Mutating a nanobody against a DUF2442 protein

The target is a DUF2442 domain-containing protein from Bacillota: MQDYFPVVVQVIPLDNYHVQVFFDNGKIVEYDASSLLQGEVFKPLQDIQVFKDTCTVLNDTLAWDISGDRSLSECIDLDPFMLYELESINHLIA

The starting nanobody, numbered sequentially like the target, is: AVQLQASGGGFVQPGGSLRLSCAASGFTGISNPMGWFRQAPGKEREFVSYISYSGNRTYYEDSVKGRFTISRDNSKNTVYLQMNSLRAEDTATYYCAATNFHTIHAELYEYWGQGTQVTVSS

Predicted complex (target, then binder):
């Protein structure tokens, strides 16, 4: 069983399609989101301004709210365990 | 190398049950959500069910909701699809797949297993 259930509390999208992800226990990781740009459903994220403007925390994890109000509030969110397994970047920020 | 092995398919009469398994190997510290997809001859692959890594989020395509149950045992790196009340239209090759996302979109699944055949006929 996991000793910790990861909860994302803040995300900071960057100009290179990376996102800094802040967990409630203080761990910080950087996620490379460029693979999203290959999906047809997520083509709007190829516009860096849309990528940054729609990037948010939903369901306690990194998400993009692409649908806005168009279609029943669909969004893309990542499983937080995968994000949590990324190497910490706390030493680069602190 | 990452491998997904789907198994448990077979022949069954309408109303019958089958349990599919998808065993994952080759991952170091596998933490992936998993999904089941199916493809009948001459049709496009379609989403069936999804389970998050922890199992706290599951989702089902409407035509299988209430009849299929997805589950996982992370100590065995295995995901299951319990299929009850099977119908002829459930006949297809079933594929398991792994992703990093809470998603029904096949294009976001990075790893795919070989299919297992499910045939429902009277």
């Amino acid at each position: 069983m996991q000793d910790y259930f990861p909860v994302v509390v803040q995300v900071i999208p960057l100009d290179n399609y990376h996102v800094q992800v802040f967990f409630d226990n203080g761990k910080i990781v950087e996620y490379d989101a460029s693979s999203l740009l290959q999906g047809e459903v997520f083509k709007p994220l190829q516009d860096i301004q849309v990528f940054k403007d729609t990037c948010t925390v939903l369901n306690d994890t990194l998400a993009w709210d692409i649908s806005g109000d168009r279609s029943l509030s669909e969004c893309i969110d990542l499983d937080p365990f995968m994000l949590y397994e990324l190497e910490s970047i706390n030493h680069l920020i602190a | 190398a990452v491998q997904l092995q789907a198994s448990g398919g077979g022949f069954v009469q309408p109303g019958g049950s089958l349990r599919l398994s998808c065993a994952a190997s080759g991952f170091t510290g596998i933490s992936n959500p998993m999904g089941w997809f199916r493809q009948a001859p001459g049709k496009e692959r379609e989403f069936v069910s999804y389970i998050s890594y922890s199992g706290n989020r599951t989702y089902y395509e409407d035509s299988v909701k209430g009849r299929f149950t997805i589950s996982r045992d992370n100590s065995k790196n295995t995901v299951y699809l319990q299929m009850n009340s099977l119908r002829a239209e459930d006949t297809a090759t079933y594929y398991c797949a792994a992703t990093n996302f809470h998603t029904i979109h096949a294009e976001l699944y990075e790893y795919w297993g070989q299919g297992t055949q499910v045939t429902v006929s009277s």

Every structure and binding outcome described here is a computational prediction, with nothing measured.

What happens when the starting nanobody takes S31K in CDR1, Y53V in CDR2 and E107Q in CDR3? The variant ranks lower, so the starting design remains the parent. In that design, binder Ser31 and Tyr53 lie against target Phe81, and binder Glu107 hydrogen-bonds to the backbone of target Glu40 and Val41. The variant cannot be placed reliably on the target, and the three effects cannot be separated.

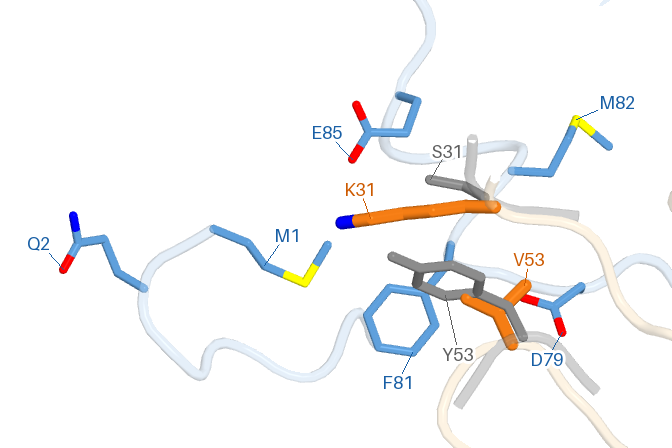
Y53V and S31K near target Asp79, Phe81 and Glu85, with old side chains gray, new ones orange and target residues blue. Each close-up shows one of several predicted models, with close polar atoms joined by dashes; some don't hold up in repeat predictions, and the text doesn't count them.

How does N100Q in CDR3 fare alone? It ranks about level with the parent and is not kept. Either residue pairs its backbone with target Asp79 and rests against Met82. Glutamine, one methylene longer, also reaches target Tyr31 with a hydrogen bond, and contacts appear elsewhere with target Leu72 and Ser73. These additions bring no clear predicted benefit.

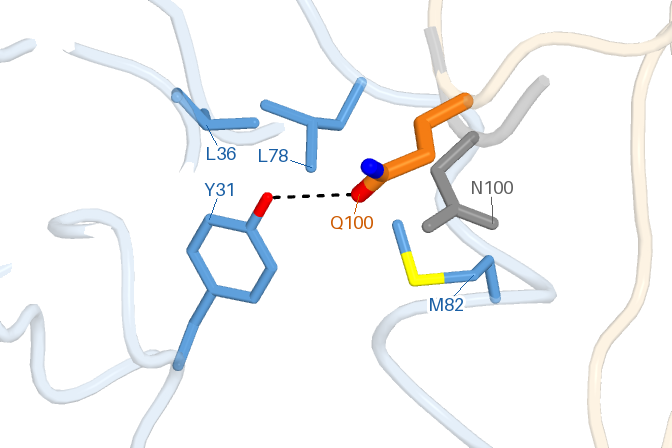
N100Q among target Tyr31, Leu36, Leu78 and Met82.

What if N100Q comes with I30T and P33V in CDR1? Predicted affinity rises sharply, and this variant becomes the parent. Binder Thr30 grazes target Glu85, whereas isoleucine had no steady partner. Val33 and Gln100 keep their predecessors' contacts around target Asp79, and binder Leu108 gains target Ile76. Such modest changes do not explain so large a gain. Since N100Q alone is neutral, the CDR1 mutations probably contribute, perhaps by freeing the backbone from proline's constraint.

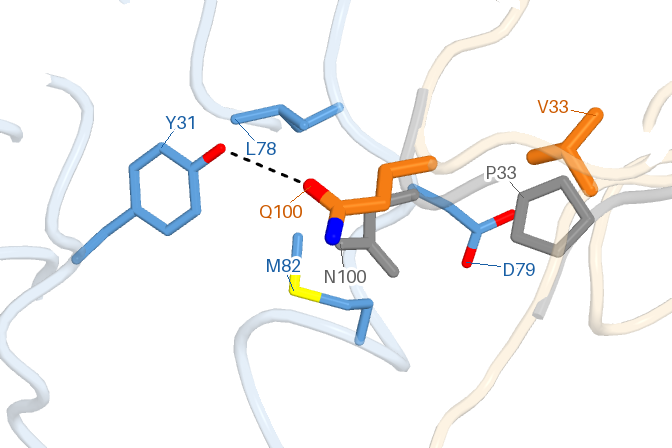
N100Q and P33V beside target Tyr31, Leu78, Asp79 and Met82.

Where does a variant with G29P in CDR1 and Y53A and S54G in CDR2 rank? It scores below the parent and is dropped. Ala53 keeps the backbone hydrogen bond to target Asp79 and still meets Phe81, but Gly54 only brushes target Phe5 and Phe81, which serine sat against. Pro29 loses a faint contact with target Glu85, and binder Ser31 lets go of target Phe81 and Glu85. Thinner cover over the two aromatic rings may be part of the cost.

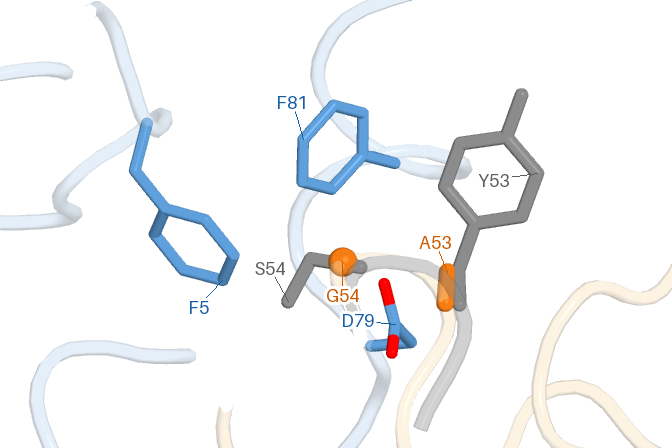
Y53A and S54G with target Phe5, Asp79 and Phe81.

What follows from S52N in CDR2 with F101E and H105M in CDR3? Predicted binding is much weaker, so the parent stays. Binder Phe101 normally sits in a hydrophobic pocket formed by target Leu36, Phe42, Ile76 and Leu78, and binder His105 leans on that same Ile76. The variant yields no trustworthy complex. Burying a carboxylate among nonpolar side chains is a likely penalty, although F101E is not tested alone.

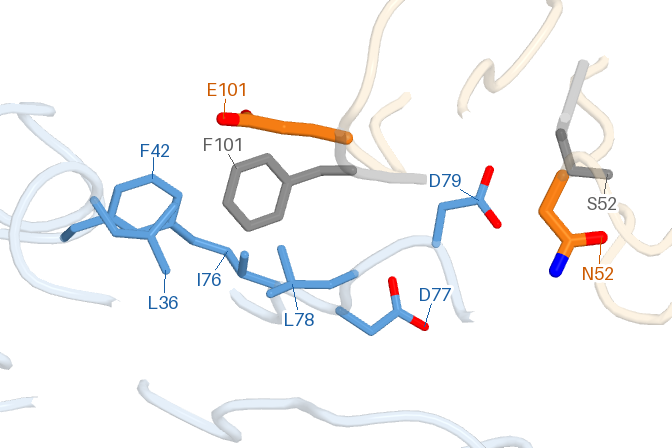
F101E and S52N near target Leu36, Phe42, Ile76, Leu78 and Asp79.

How do S54K, F101W and the CDR3 mutation L108I compare with the parent? Together they rank lower and are set aside. Lys54 retains target Phe5 and Phe81, while Trp101 keeps the pocket contacts and extends to target Trp64 and Asp77. However, Ile108 loses target Ile76, and hydrogen bonds vanish from binder Ser31 to target Glu85 and from binder Glu107 to target Glu40. The larger ring or the altered branching may shift the surrounding fit.

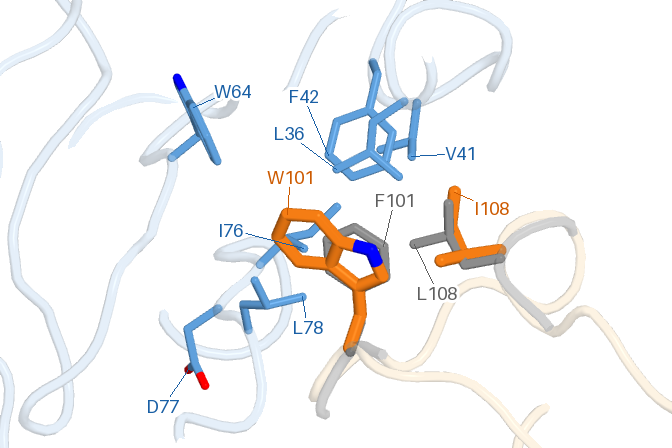
F101W and L108I among target Leu36, Val41, Phe42, Trp64 and Ile76.

What do G29S, V33P and Q100N do together? Predicted affinity falls steeply, and the parent is retained. The mutated residues keep their partners, target Glu85, Asp79 and Met82, but binder His102 loses a hydrogen bond to target Asp79 and binder Leu108 loses target Ile76. Two of these mutations restore starting residues while Thr30 remains. This suggests that Val33, perhaps with Gln100, helps position CDR3, though G29S clouds the comparison.

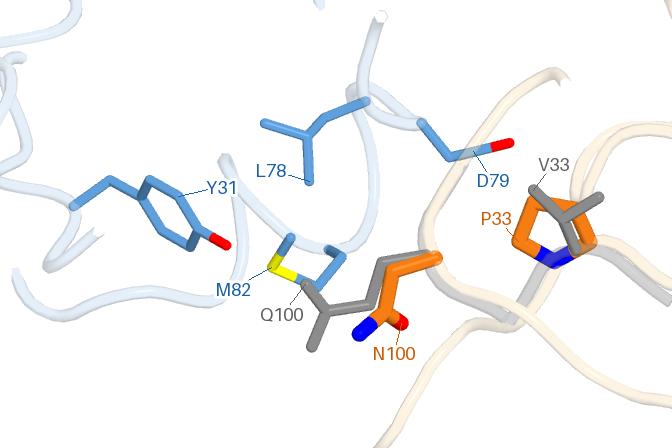
Q100N and V33P beside target Tyr31, Leu78, Asp79 and Met82.

What is the effect of S31R with the CDR2 mutations R57N and Y59R? The variant scores far below the parent and is discarded. In the parent, Ser31 hydrogen-bonds to target Glu85, Arg57 forms a salt bridge with target Asp77, and Tyr59 has no lasting contact. No dependable binding arrangement emerges for the variant. Asparagine cannot supply the salt bridge, and new arginines elsewhere apparently do not compensate, even against an acidic target.

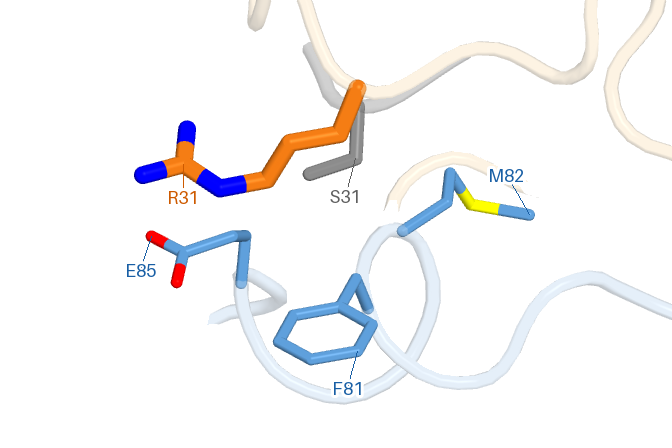
S31R near target Phe81, Met82 and Glu85.

How does S31A fare with I104Y and H105Y in CDR3? Predicted binding is stronger, and all three are carried forward. Tyr105 keeps histidine's contact with target Ile76 and adds Val41, so its larger ring plausibly covers this nonpolar patch better. Tyr104 only skims target Glu74, much as isoleucine skimmed Ser73. Ala31 gives up serine's contacts with target Phe81, Met82 and Glu85, which therefore seem dispensable here. No single mutation can be given the credit.

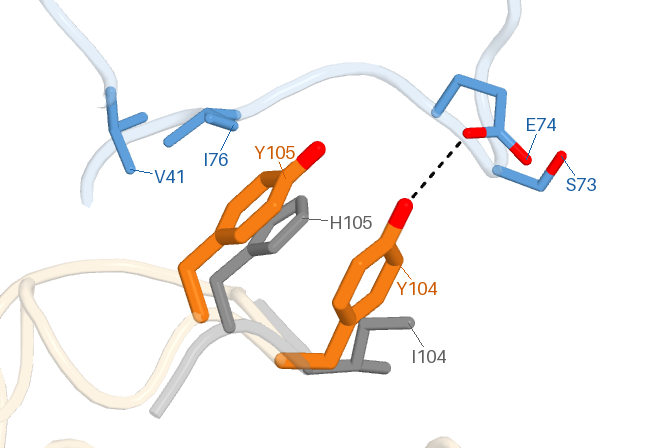
H105Y and I104Y with target Val41, Ser73, Glu74 and Ile76.

What comes of N32P in CDR1 together with R57P and Q100L? This variant ranks much lower, leaving the parent in place. Pro57 loses both target Asn59 and the salt bridge to Asp77, and Pro32 loses light contacts with target Phe81 and Met82. Leu100 preserves the backbone pairing with target Asp79, but it leaves Leu78 and has no amide to offer Tyr31. Lost polar interactions and two backbone-restricting prolines could all contribute.

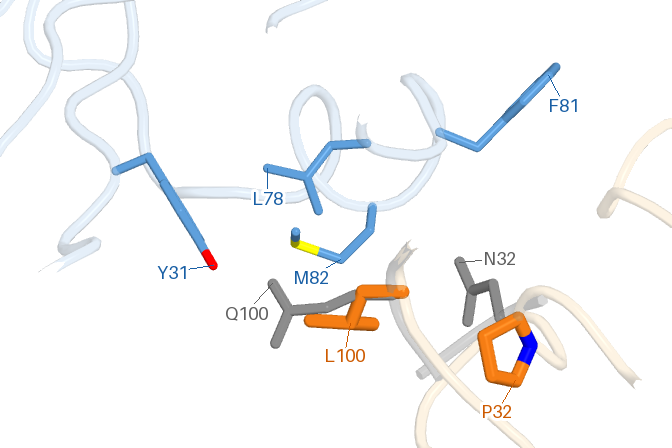
Q100L and N32P near target Tyr31, Leu78, Phe81 and Met82.

How does the design respond to Y53N, R57K and F101M? Its predicted affinity falls a long way, and the mutations are rejected. The contacts explain little: Asn53 still meets target Asp79 and Phe81, Lys57 still bridges to target Asp77, and Met101 touches the same pocket residues. Binder position 57 does lose target Asn59, and Ser54 loses target Phe5. Aromatic rings and arginine's broad guanidinium group may simply fit these partners better.

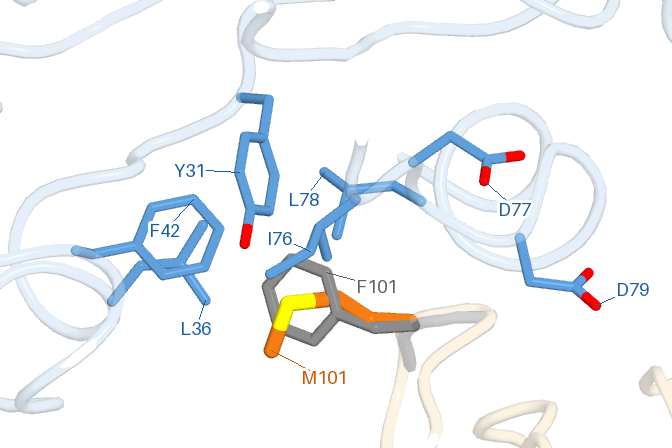
F101M among target Leu36, Phe42, Ile76 and Leu78.

What about F101G, Y105F and E107H, all in CDR3? The parent scores far above this variant and is kept. Glycine leaves nothing to fill the hydrophobic pocket, and histidine removes the carboxylate that binder Glu107 presents to the backbone of target Glu40 and Val41. Either seems more disruptive than losing the hydroxyl of binder Tyr105, but the modelled complex is too uncertain to tell.

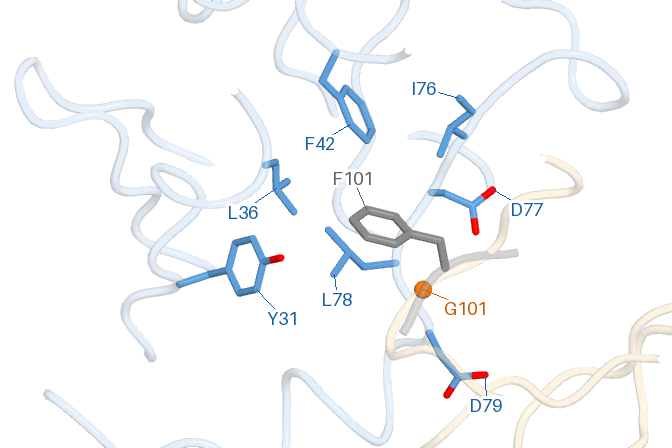
F101G laid onto the parent's pose, with target Leu36, Phe42, Ile76 and Leu78.

Where do N56S in CDR2, E107R and L108I leave the design? Predicted binding is far weaker, and none is retained. In the parent, Asn56 touches target Phe5, Glu107 lies along the target loop from Gly39 to Val41, and Leu108 nestles against target Val41, Phe42 and Ile76. The variant has no credible placement. Backbone NH groups suit an acceptor such as glutamate, so arginine, a donor, is a plausible mismatch for that loop.

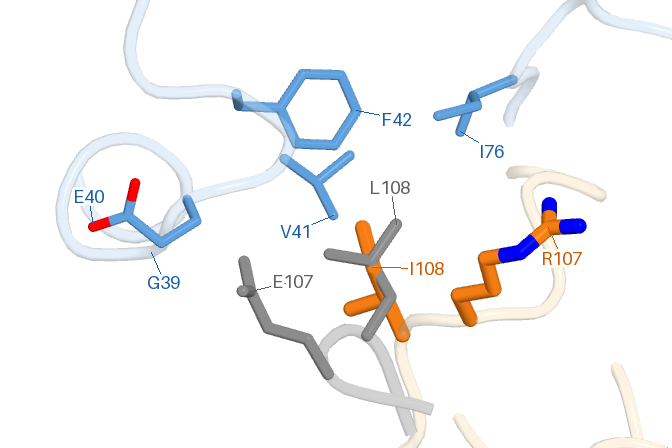
E107R and L108I overlaid on the parent's pose, beside target Glu40, Val41, Phe42 and Ile76.

What results from H102Y, T103F and E107Y in CDR3? The variant ranks far lower and is not taken up. Binder His102 pairs its backbone with target Asp77 and makes further hydrogen bonds to Asp77 and Asp79, while binder Thr103 has only a glancing contact with target Ile76. The prediction finds no convincing complex after mutation. Bulkier rings might crowd this pairing along the target strand, and the carboxylate at binder position 107 is again missing.

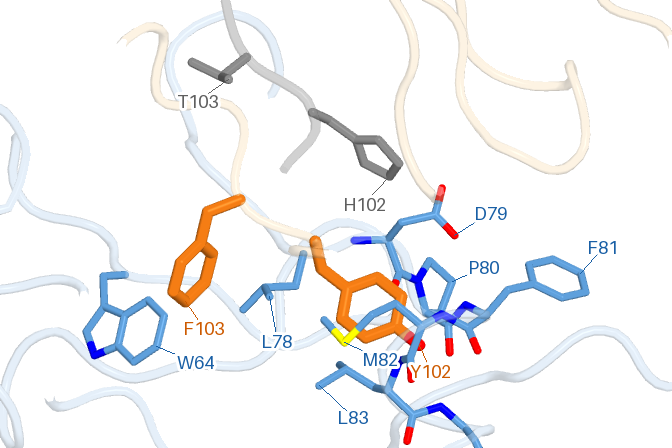
H102Y and T103F placed on the parent's pose, near target Trp64, Leu78, Asp79 and Pro80.

What does N56D do by itself? The variant scores above the parent and replaces it. Asp56 lies against target Phe5 just as asparagine did, while binder Tyr105 gains target Ile66 and binder Ser54 loses target Phe5. The gain belongs to this one mutation, which adds a negative charge with little change in shape. No new salt bridge appears, so the reason is unclear, though a small adjustment of the whole interface is possible.

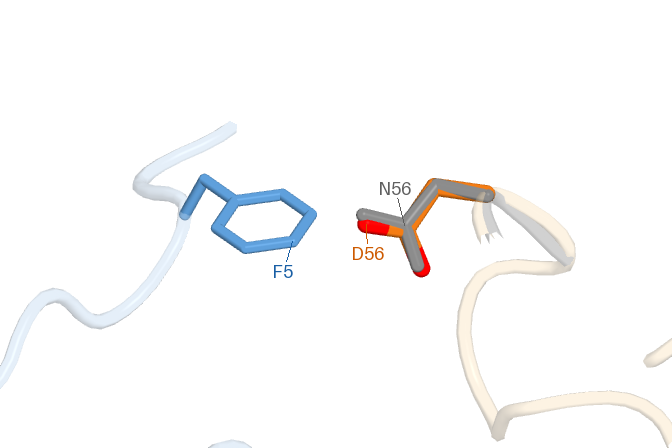
N56D beside target Phe5.

How do V33F, S52T and F101P perform together? Predicted affinity falls greatly, so the parent stands. Its Val33 rests on target Asp79, which Ser52 only just reaches, and its Phe101 fills the pocket. With no reliable model of the variant bound, the causes are inferred: proline would remove the pocket-filling ring and constrain CDR3 between two backbone hydrogen bonds, while phenylalanine may be too large at binder position 33.

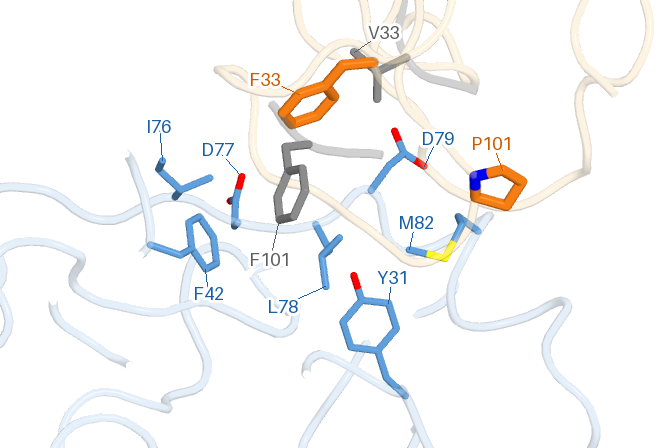
F101P and V33F superimposed on the parent's pose, with target Phe42, Ile76, Leu78 and Asp79.

What happens with T30S, V33H and Y104N? The variant ranks much lower, and the parent is unchanged. Binder Thr30 and Tyr104 make only marginal contacts, with target Met82 and Glu74 respectively, whereas Val33 sits directly against target Asp79. The variant's position on the target is unresolved. Histidine may crowd binder position 33, as suspected for phenylalanine, but neither mutation is examined alone.

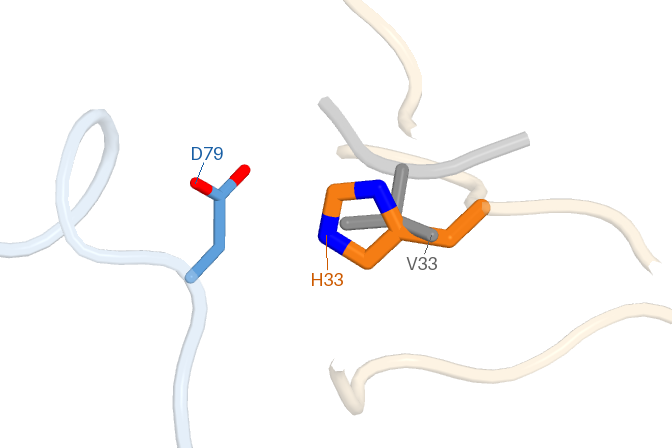
V33H next to target Asp79.

The best design overall carries I30T, S31A, P33V, N56D, N100Q, I104Y and H105Y. It ranks far higher than the starting nanobody, has a confidently predicted interface, and reads: AVQLQASGGGFVQPGGSLRLSCAASGFTGTANVMGWFRQAPGKEREFVSYISYSGDRTYYEDSVKGRFTISRDNSKNTVYLQMNSLRAEDTATYYCAATQFHTYYAELYEYWGQGTQVTVSS

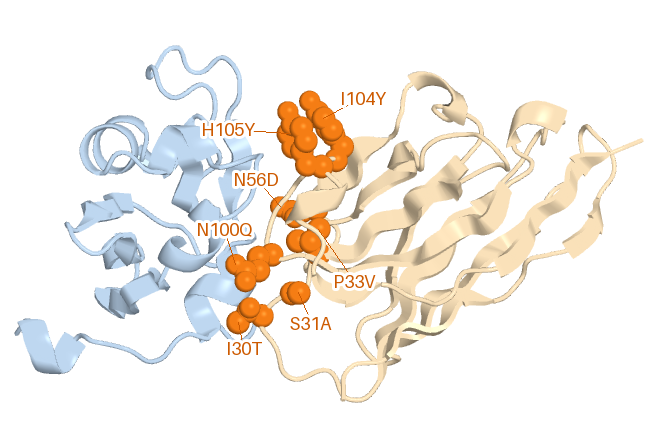
The whole final complex, with the target pale blue, the binder pale orange and side chains that differ from the start as orange spheres.

What, then, does this target want from a binder? The predictions favor a CDR3 that combines backbone pairing with nonpolar packing. Binder Gln100 and His102 pair with the backbone of target Asp79 and Asp77, and their polar side chains add hydrogen bonds, glutamine to target Tyr31 and histidine to both aspartates. Between them, Phe101 fills the pocket of target Leu36, Phe42, Ile76 and Leu78. Binder Tyr105 and Leu108 cover target Val41 and Ile76 with large, mostly nonpolar side chains, and Glu107 offers a carboxylate to the backbone of target Glu40 and Val41.

Outside CDR3, the predictions favor a compact Val33 against target Asp79, Tyr53 and Ser54 against target Phe81, Asp56 beside target Phe5, and a positive Arg57 bridging to target Asp77. They disfavor variants that replace binder Phe101, Arg57 or Glu107, or that put proline or an aromatic ring at position 33, although all of those warnings come from combined mutations.